User: The target is transcription elongation factor SPT4 from Macaca fascicularis. Its site spans a strand, the neighbouring loops and helix, and the N-terminal segment.

Target: ALETVPKDLRHLRACLLCSLVKTIDQFEYDGCDNCDAYLQMKGNREMVYDCTSSSFDGIIAMMSPEDSWVSKWQRVSNFKPGVYAVSVTGRLPQGIVRELKSRGVAYKSRDTAIKT

Starting minibinder: NVFTKKDLFNLVERYEGVLSKHPNLRRRMLKQIKEAIEIGQLLNALPLFFKFKDLSEEEREIVISFIIDYAREYLEKKAAAAQ

Here is the predicted structure of the unmutated complex.
Amino acid sequence: ALETVPKDLRHLRACLLCSLVKTIDQFEYDGCDNCDAYLQMKGNREMVYDCTSSSFDGIIAMMSPEDSWVSKWQRVSNFKPGVYAVSVTGRLPQGIVRELKSRGVAYKSRDTAIKT
Amino acid sequence: NVFTKKDLFNLVERYEGVLSKHPNLRRRMLKQIKEAIEIGQLLNALPLFFKFKDLSEEEREIVISFIIDYAREYLEKKAAAAQ
Repeated sequence: ALETVPKDLRHLRACLLCSLVKTIDQFEYDGCDNCDAYLQMKGNREMVYDCTSSSFDGIIAMMSPEDSWVSKWQRVSNFKPGVYAVSVTGRLPQGIVRELKSRGVAYKSRDTAIKT
Repeated sequence: NVFTKKDLFNLVERYEGVLSKHPNLRRRMLKQIKEAIEIGQLLNALPLFFKFKDLSEEEREIVISFIIDYAREYLEKKAAAAQ
């Protein structure tokens, strides 16, 4: 739970798949708490750069994602409590998108976020 | 809920020294916090979020810092309550 919260304000990145915000070191150390089975960023700094973006807008404290209608709009209802970006600029590399699709994982760009 | 309105206002109070220097940000944050409380009471959920529109880099850092503190304190209280 606490590992999903950014440790500081420096070098923050947002996961391109689920929009979770952590530092680059946290992504390298622990991977993405929601996406590690698919994106495999743990221990792989180059994968972290490929699968996260430093360009994001807005910030969300999503503490009860399974019960919040905001989480449904943000498409994070099945994800862990944590800090999320409202929108994330960038796209996953096509090779990774193809792999996700082959495993039945839905991917939609996070460039456009919830309307509130 | 584990994290109360009082806990949230105590956090806001800790930020008042910084927020007093940024009155437009303060107004926007308090408005969003009020809306989040109202939604949380109705839907038994308390998502708190802020968009960065029209914020300086310094103001964005303040908002991100606030959200991180909120999230950390929420999860700490939730873990303590599970004892």

How do they meet?

Advisor: All structures and binding outcomes here are computed predictions, not measurements. Binder Leu48 and Phe50 form backbone hydrogen bonds with target Ala61 and Ile59, while the binder's third helix covers target Leu2, Pro6, Leu9 and Met63.

User: What happens on changing binder leucine 46 to methionine, phenylalanine 52 to valine, isoleucine 68 to phenylalanine and glutamate 76 to methionine?

Advisor: The variant scores below the start. Binder Phe68 reaches more hydrophobic surface, but the small Val52 gives up packing on target Phe56, Asp57 and Gly58, which may outweigh that.

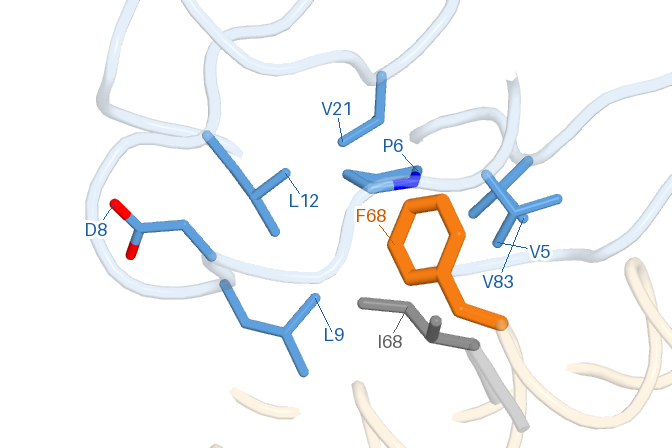
Isoleucine 68 to phenylalanine, old side chain gray and new orange, with target residues including Pro6, Leu9 and Val83 in blue. Each close-up shows one of several predicted models, with close polar atoms joined by dashes; the text follows the consensus of the predictions, so the two can differ.

User: What about proline 47 to methionine, phenylalanine 52 to tyrosine, serine 65 to tyrosine and glutamate 76 to phenylalanine?

Advisor: That is a large predicted loss. Binder Met47 reaches target Trp73, but binder Tyr52 loses target Ile59, and both original strand hydrogen bonds disappear.

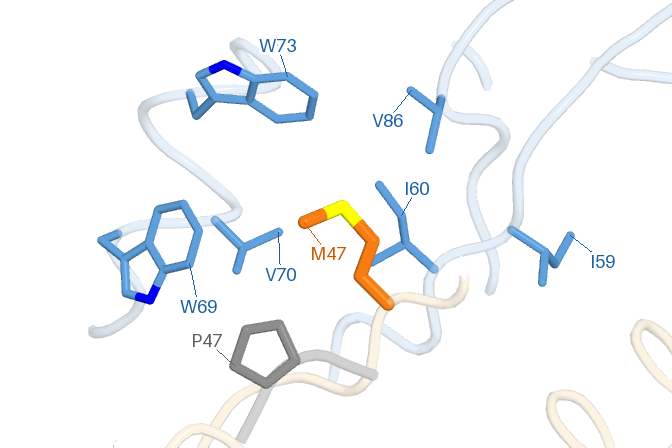
Proline 47 to methionine near target Ile60, Val70 and Trp73, with the old binder overlaid on the new pose.

User: And glutamate 13 to lysine, valine 18 to isoleucine, isoleucine 39 to lysine and leucine 42 to isoleucine?

Advisor: Predicted affinity is essentially unchanged, so the start remains the running best. None of these positions has much contact with the target, before or after.

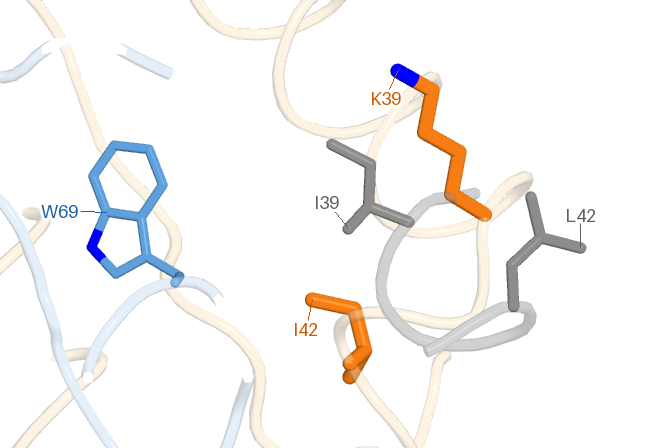
Isoleucine 39 to lysine and leucine 42 to isoleucine, with target Trp69.

User: How about leucine 48 to lysine, phenylalanine 49 to asparagine, tyrosine 74 to aspartate and leucine 75 to isoleucine?

Advisor: Predicted affinity decreases sharply. The pose shifts, and binder positions 48 and 49 let go of target Ile60, Ala61 and Val70. These polar replacements plausibly suit that hydrophobic patch poorly.

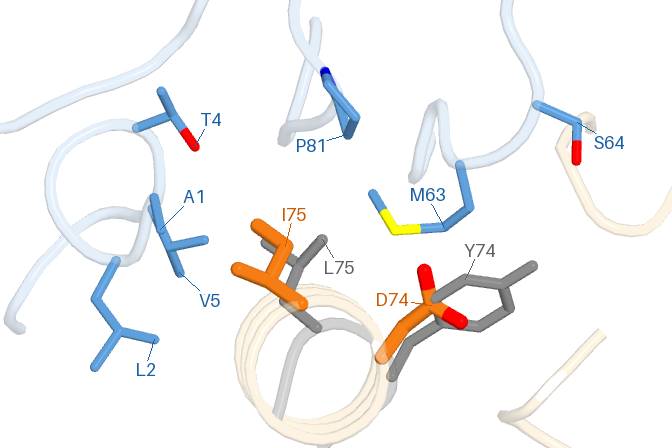
Leucine 75 to isoleucine and tyrosine 74 to aspartate, with target Leu2, Met63 and Pro81.

User: What of lysine 51 to tyrosine, phenylalanine 52 to histidine and isoleucine 67 to methionine?

Advisor: They are predicted to weaken binding. Binder Tyr51 hydrogen-bonds to the target's C-terminal tail, but the more polar binder His52 loses target Ile59, and the binder moves. Added hydrogen bonds apparently fail to compensate.

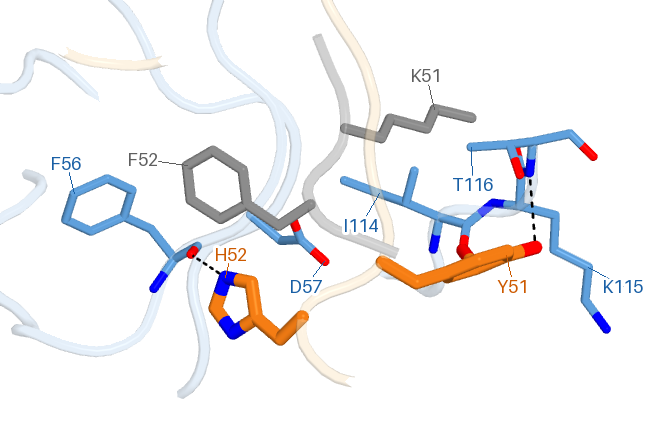
Phenylalanine 52 to histidine and lysine 51 to tyrosine near target Asp57 and Ile114, with the old binder overlaid on the new pose.

User: And phenylalanine 50 to isoleucine, isoleucine 68 to phenylalanine, tyrosine 74 to asparagine and leucine 75 to methionine?

Advisor: This variant probably scores below the running best. In a shifted pose, binder position 50 loses target Ile59 and position 75 loses target Leu2, suggesting poorer hydrophobic coverage.

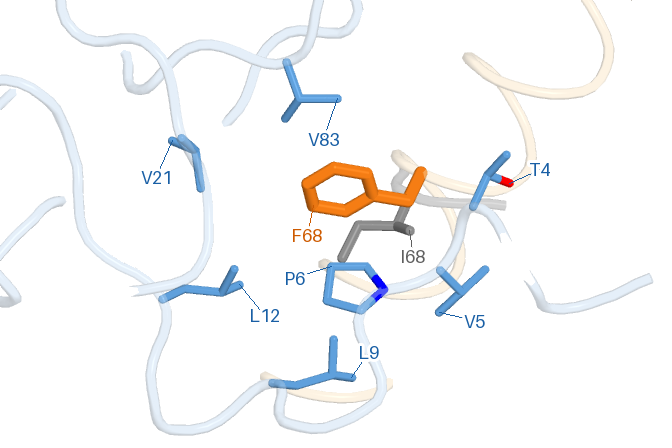
Isoleucine 68 to phenylalanine, with target Pro6 and Val83.

User: How do isoleucine 39 to leucine, serine 65 to isoleucine and arginine 72 to lysine fare?

Advisor: They probably bring a predicted loss. Binder Leu39 gains packing against target Trp69, and binder Lys72 against target Leu2 and Val5, so the contacts do not explain it.

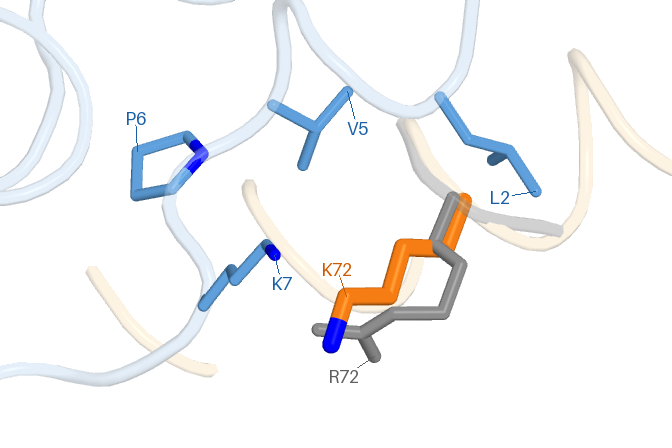
Arginine 72 to lysine, with target Leu2 and Val5.

User: What about phenylalanine 49 to methionine, phenylalanine 50 to threonine, phenylalanine 52 to leucine and leucine 75 to serine?

Advisor: The variant scores far below the running best. The binder loop loses the rings that covered target Phe56, Ile59, Ile60 and Val70, and the pose changes. Those broad hydrophobic faces may together help seat it.

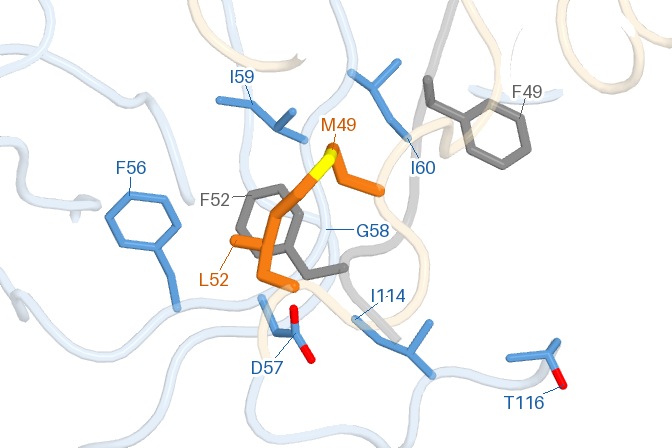
Phenylalanine 52 to leucine and phenylalanine 49 to methionine, with target Phe56 through Ile60.

User: And valine 18 to isoleucine, isoleucine 39 to lysine and glutamate 61 to aspartate?

Advisor: This is a predicted gain, and all three replacements enter the running best. In the third helix, binder Glu61 only grazed target Leu9; the shorter Asp61 rests against it and forms a salt bridge with target Arg10. The other two replacements lack steady contacts and appeared in a neutral variant, which points to Asp61 without isolating it.

The backbone pairing also slides: binder Leu48 now bonds with target Ile59, and binder Asn44 with target Met63 and Ser64.

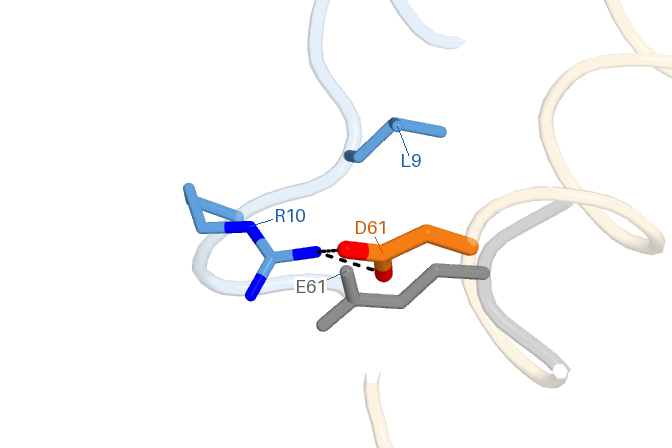
Glutamate 61 to aspartate, with target Leu9 and Arg10.

User: What of leucine 48 to tyrosine, glutamate 57 to tryptophan, isoleucine 68 to valine and arginine 72 to isoleucine?

Advisor: They are predicted to weaken binding greatly. Uncharged binder Trp57 cannot keep glutamate's salt bridge to target Arg10, and binder Tyr48 loses the backbone bond to target Ile59. Either could matter.

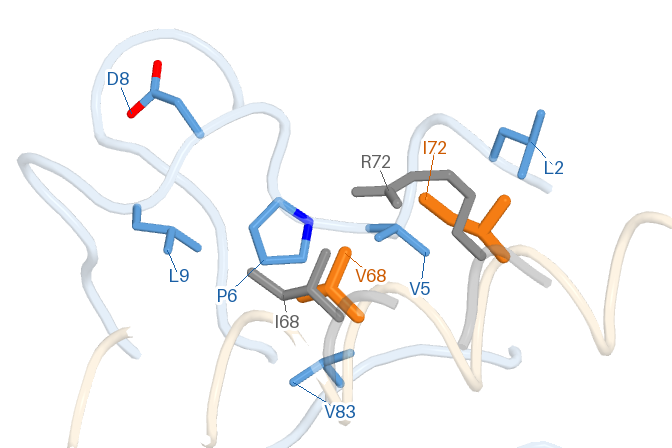
Isoleucine 68 to valine and arginine 72 to isoleucine, with target Leu2, Val5 and Pro6.

User: How about lysine 39 to arginine, glutamine 41 to glutamate, proline 47 to leucine and isoleucine 67 to valine?

Advisor: The predicted loss is large. On the binder strand, Leu47 trades target Val70 for Trp69 and Thr116, perhaps fitting poorly. Binder Glu41 also lies near target Asp67, where like charges may repel in this pose.

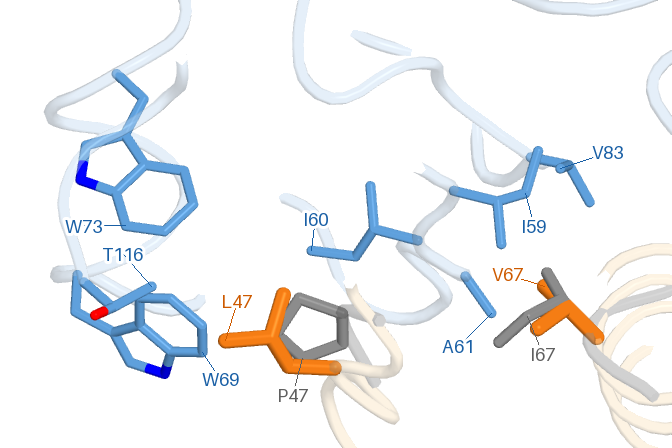
Isoleucine 67 to valine and proline 47 to leucine, with target Ile59, Ile60 and Trp69.

User: And glutamine 41 to glutamate, isoleucine 67 to glycine and tyrosine 70 to phenylalanine?

Advisor: The variant scores about level and is not kept. Binder Glu41 adds hydrogen bonds to target Ser68 and Val70, while binder Gly67, lacking a side chain, nearly abandons target Ile59, Ala61 and Val83. The effects may cancel.

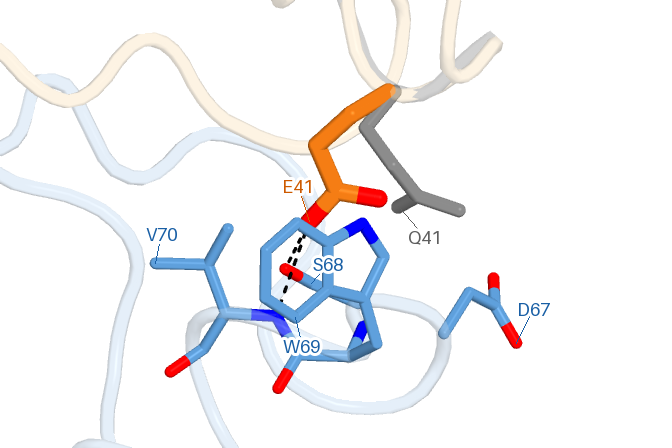
Glutamine 41 to glutamate, with target Ser68, Trp69 and Val70.

User: What about glutamine 41 to glutamate, asparagine 44 to histidine, isoleucine 68 to leucine and leucine 75 to glutamine?

Advisor: Predicted affinity holds roughly steady, and the running best stays. Binder His44 keeps the backbone bonds to target Met63 and Ser64. Binder Glu41 and Gln75 add hydrogen bonds, possibly offset by position 75 no longer covering target Met63.

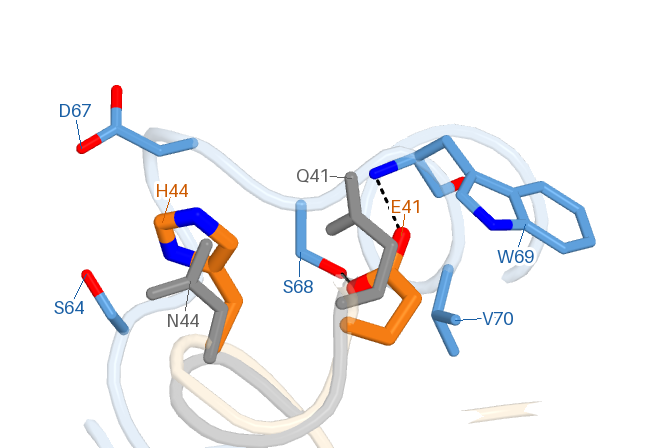
Asparagine 44 to histidine and glutamine 41 to glutamate, with target Ser64, Asp67 and Ser68.

User: How do lysine 39 to arginine, glutamine 41 to glutamate, alanine 45 to serine and phenylalanine 49 to arginine fare?

Advisor: Predicted affinity increases slightly, and all four are carried forward. The carboxylate of binder Glu41 and the hydroxyl of binder Ser45 both hydrogen-bond to target Ser68, which may help. Binder position 49 moves from target Trp73 and Val86 to Ile114, so a ring seems dispensable there in this pose.

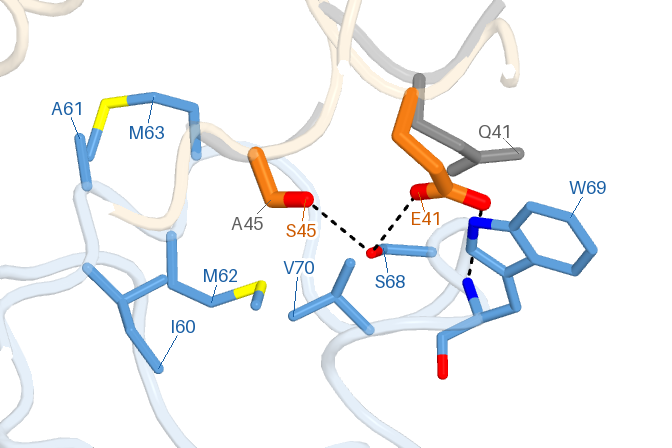
Alanine 45 to serine and glutamine 41 to glutamate, with target Met62, Ser68 and Trp69.

User: And leucine 8 to alanine, asparagine 44 to tyrosine, proline 47 to valine and isoleucine 67 to valine?

Advisor: A slight predicted gain makes this the running best. Binder Tyr44 keeps its backbone bonds and adds packing on target Asp67. Binder Val47 preserves proline's contacts with target Ile60 and Val70, binder Val67 exchanges target Val83 for Ile60, and binder Ala8 has no steady contact. No replacement can be credited alone.

Binder Arg39, Glu41 and Val67 are now all accepted, making Leu47 the likeliest cause of the large predicted loss they shared.

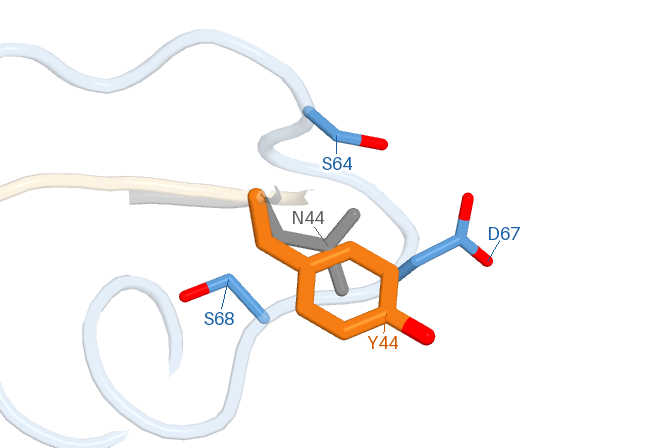
Asparagine 44 to tyrosine, with target Ser64, Asp67 and Ser68.

User: Which design is best overall?

Advisor: That last variant, which scores far above the start. It carries Ala8, Ile18, Arg39, Glu41, Tyr44, Ser45, Val47, Arg49, Asp61 and Val67.

Final design: NVFTKKDAFNLVERYEGILSKHPNLRRRMLKQIKEAIERGELLYSLVLRFKFKDLSEEERDIVISFVIDYAREYLEKKAAAAQ

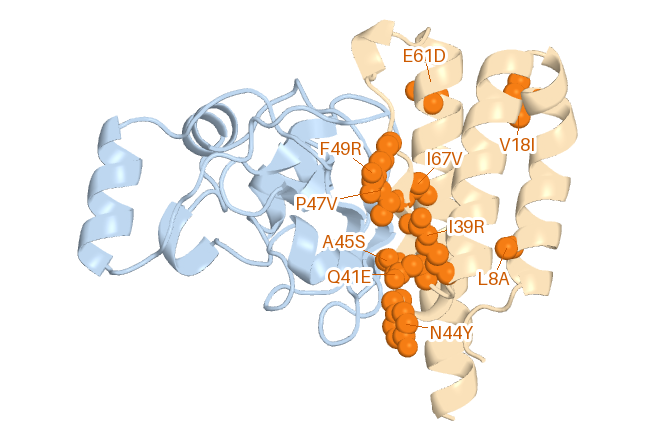
The final complex, target pale blue and binder pale orange, with side chains differing from the start as orange spheres.

User: What does this target want from a binder?

Advisor: The predictions favor backbone pairing from binder positions 44, 46, 48 and 50 along target Gly58 to Ser64, with a compact valine or proline at binder position 47. They favor binder Phe52 against target Phe56 and Ile59, and acidic binder residues at 57 and 61 facing target Arg10. Hydrophobic side chains at binder positions 64, 67, 68, 70, 71, 74 and 75 cover the target's strand, Met63 and N-terminal segment.

They disfavor longer side chains at binder position 47, replacing binder Leu48 or Phe52, and stripping the loop of its rings, though each lesson comes from combined replacements. Extra contacts alone do not reliably increase predicted affinity.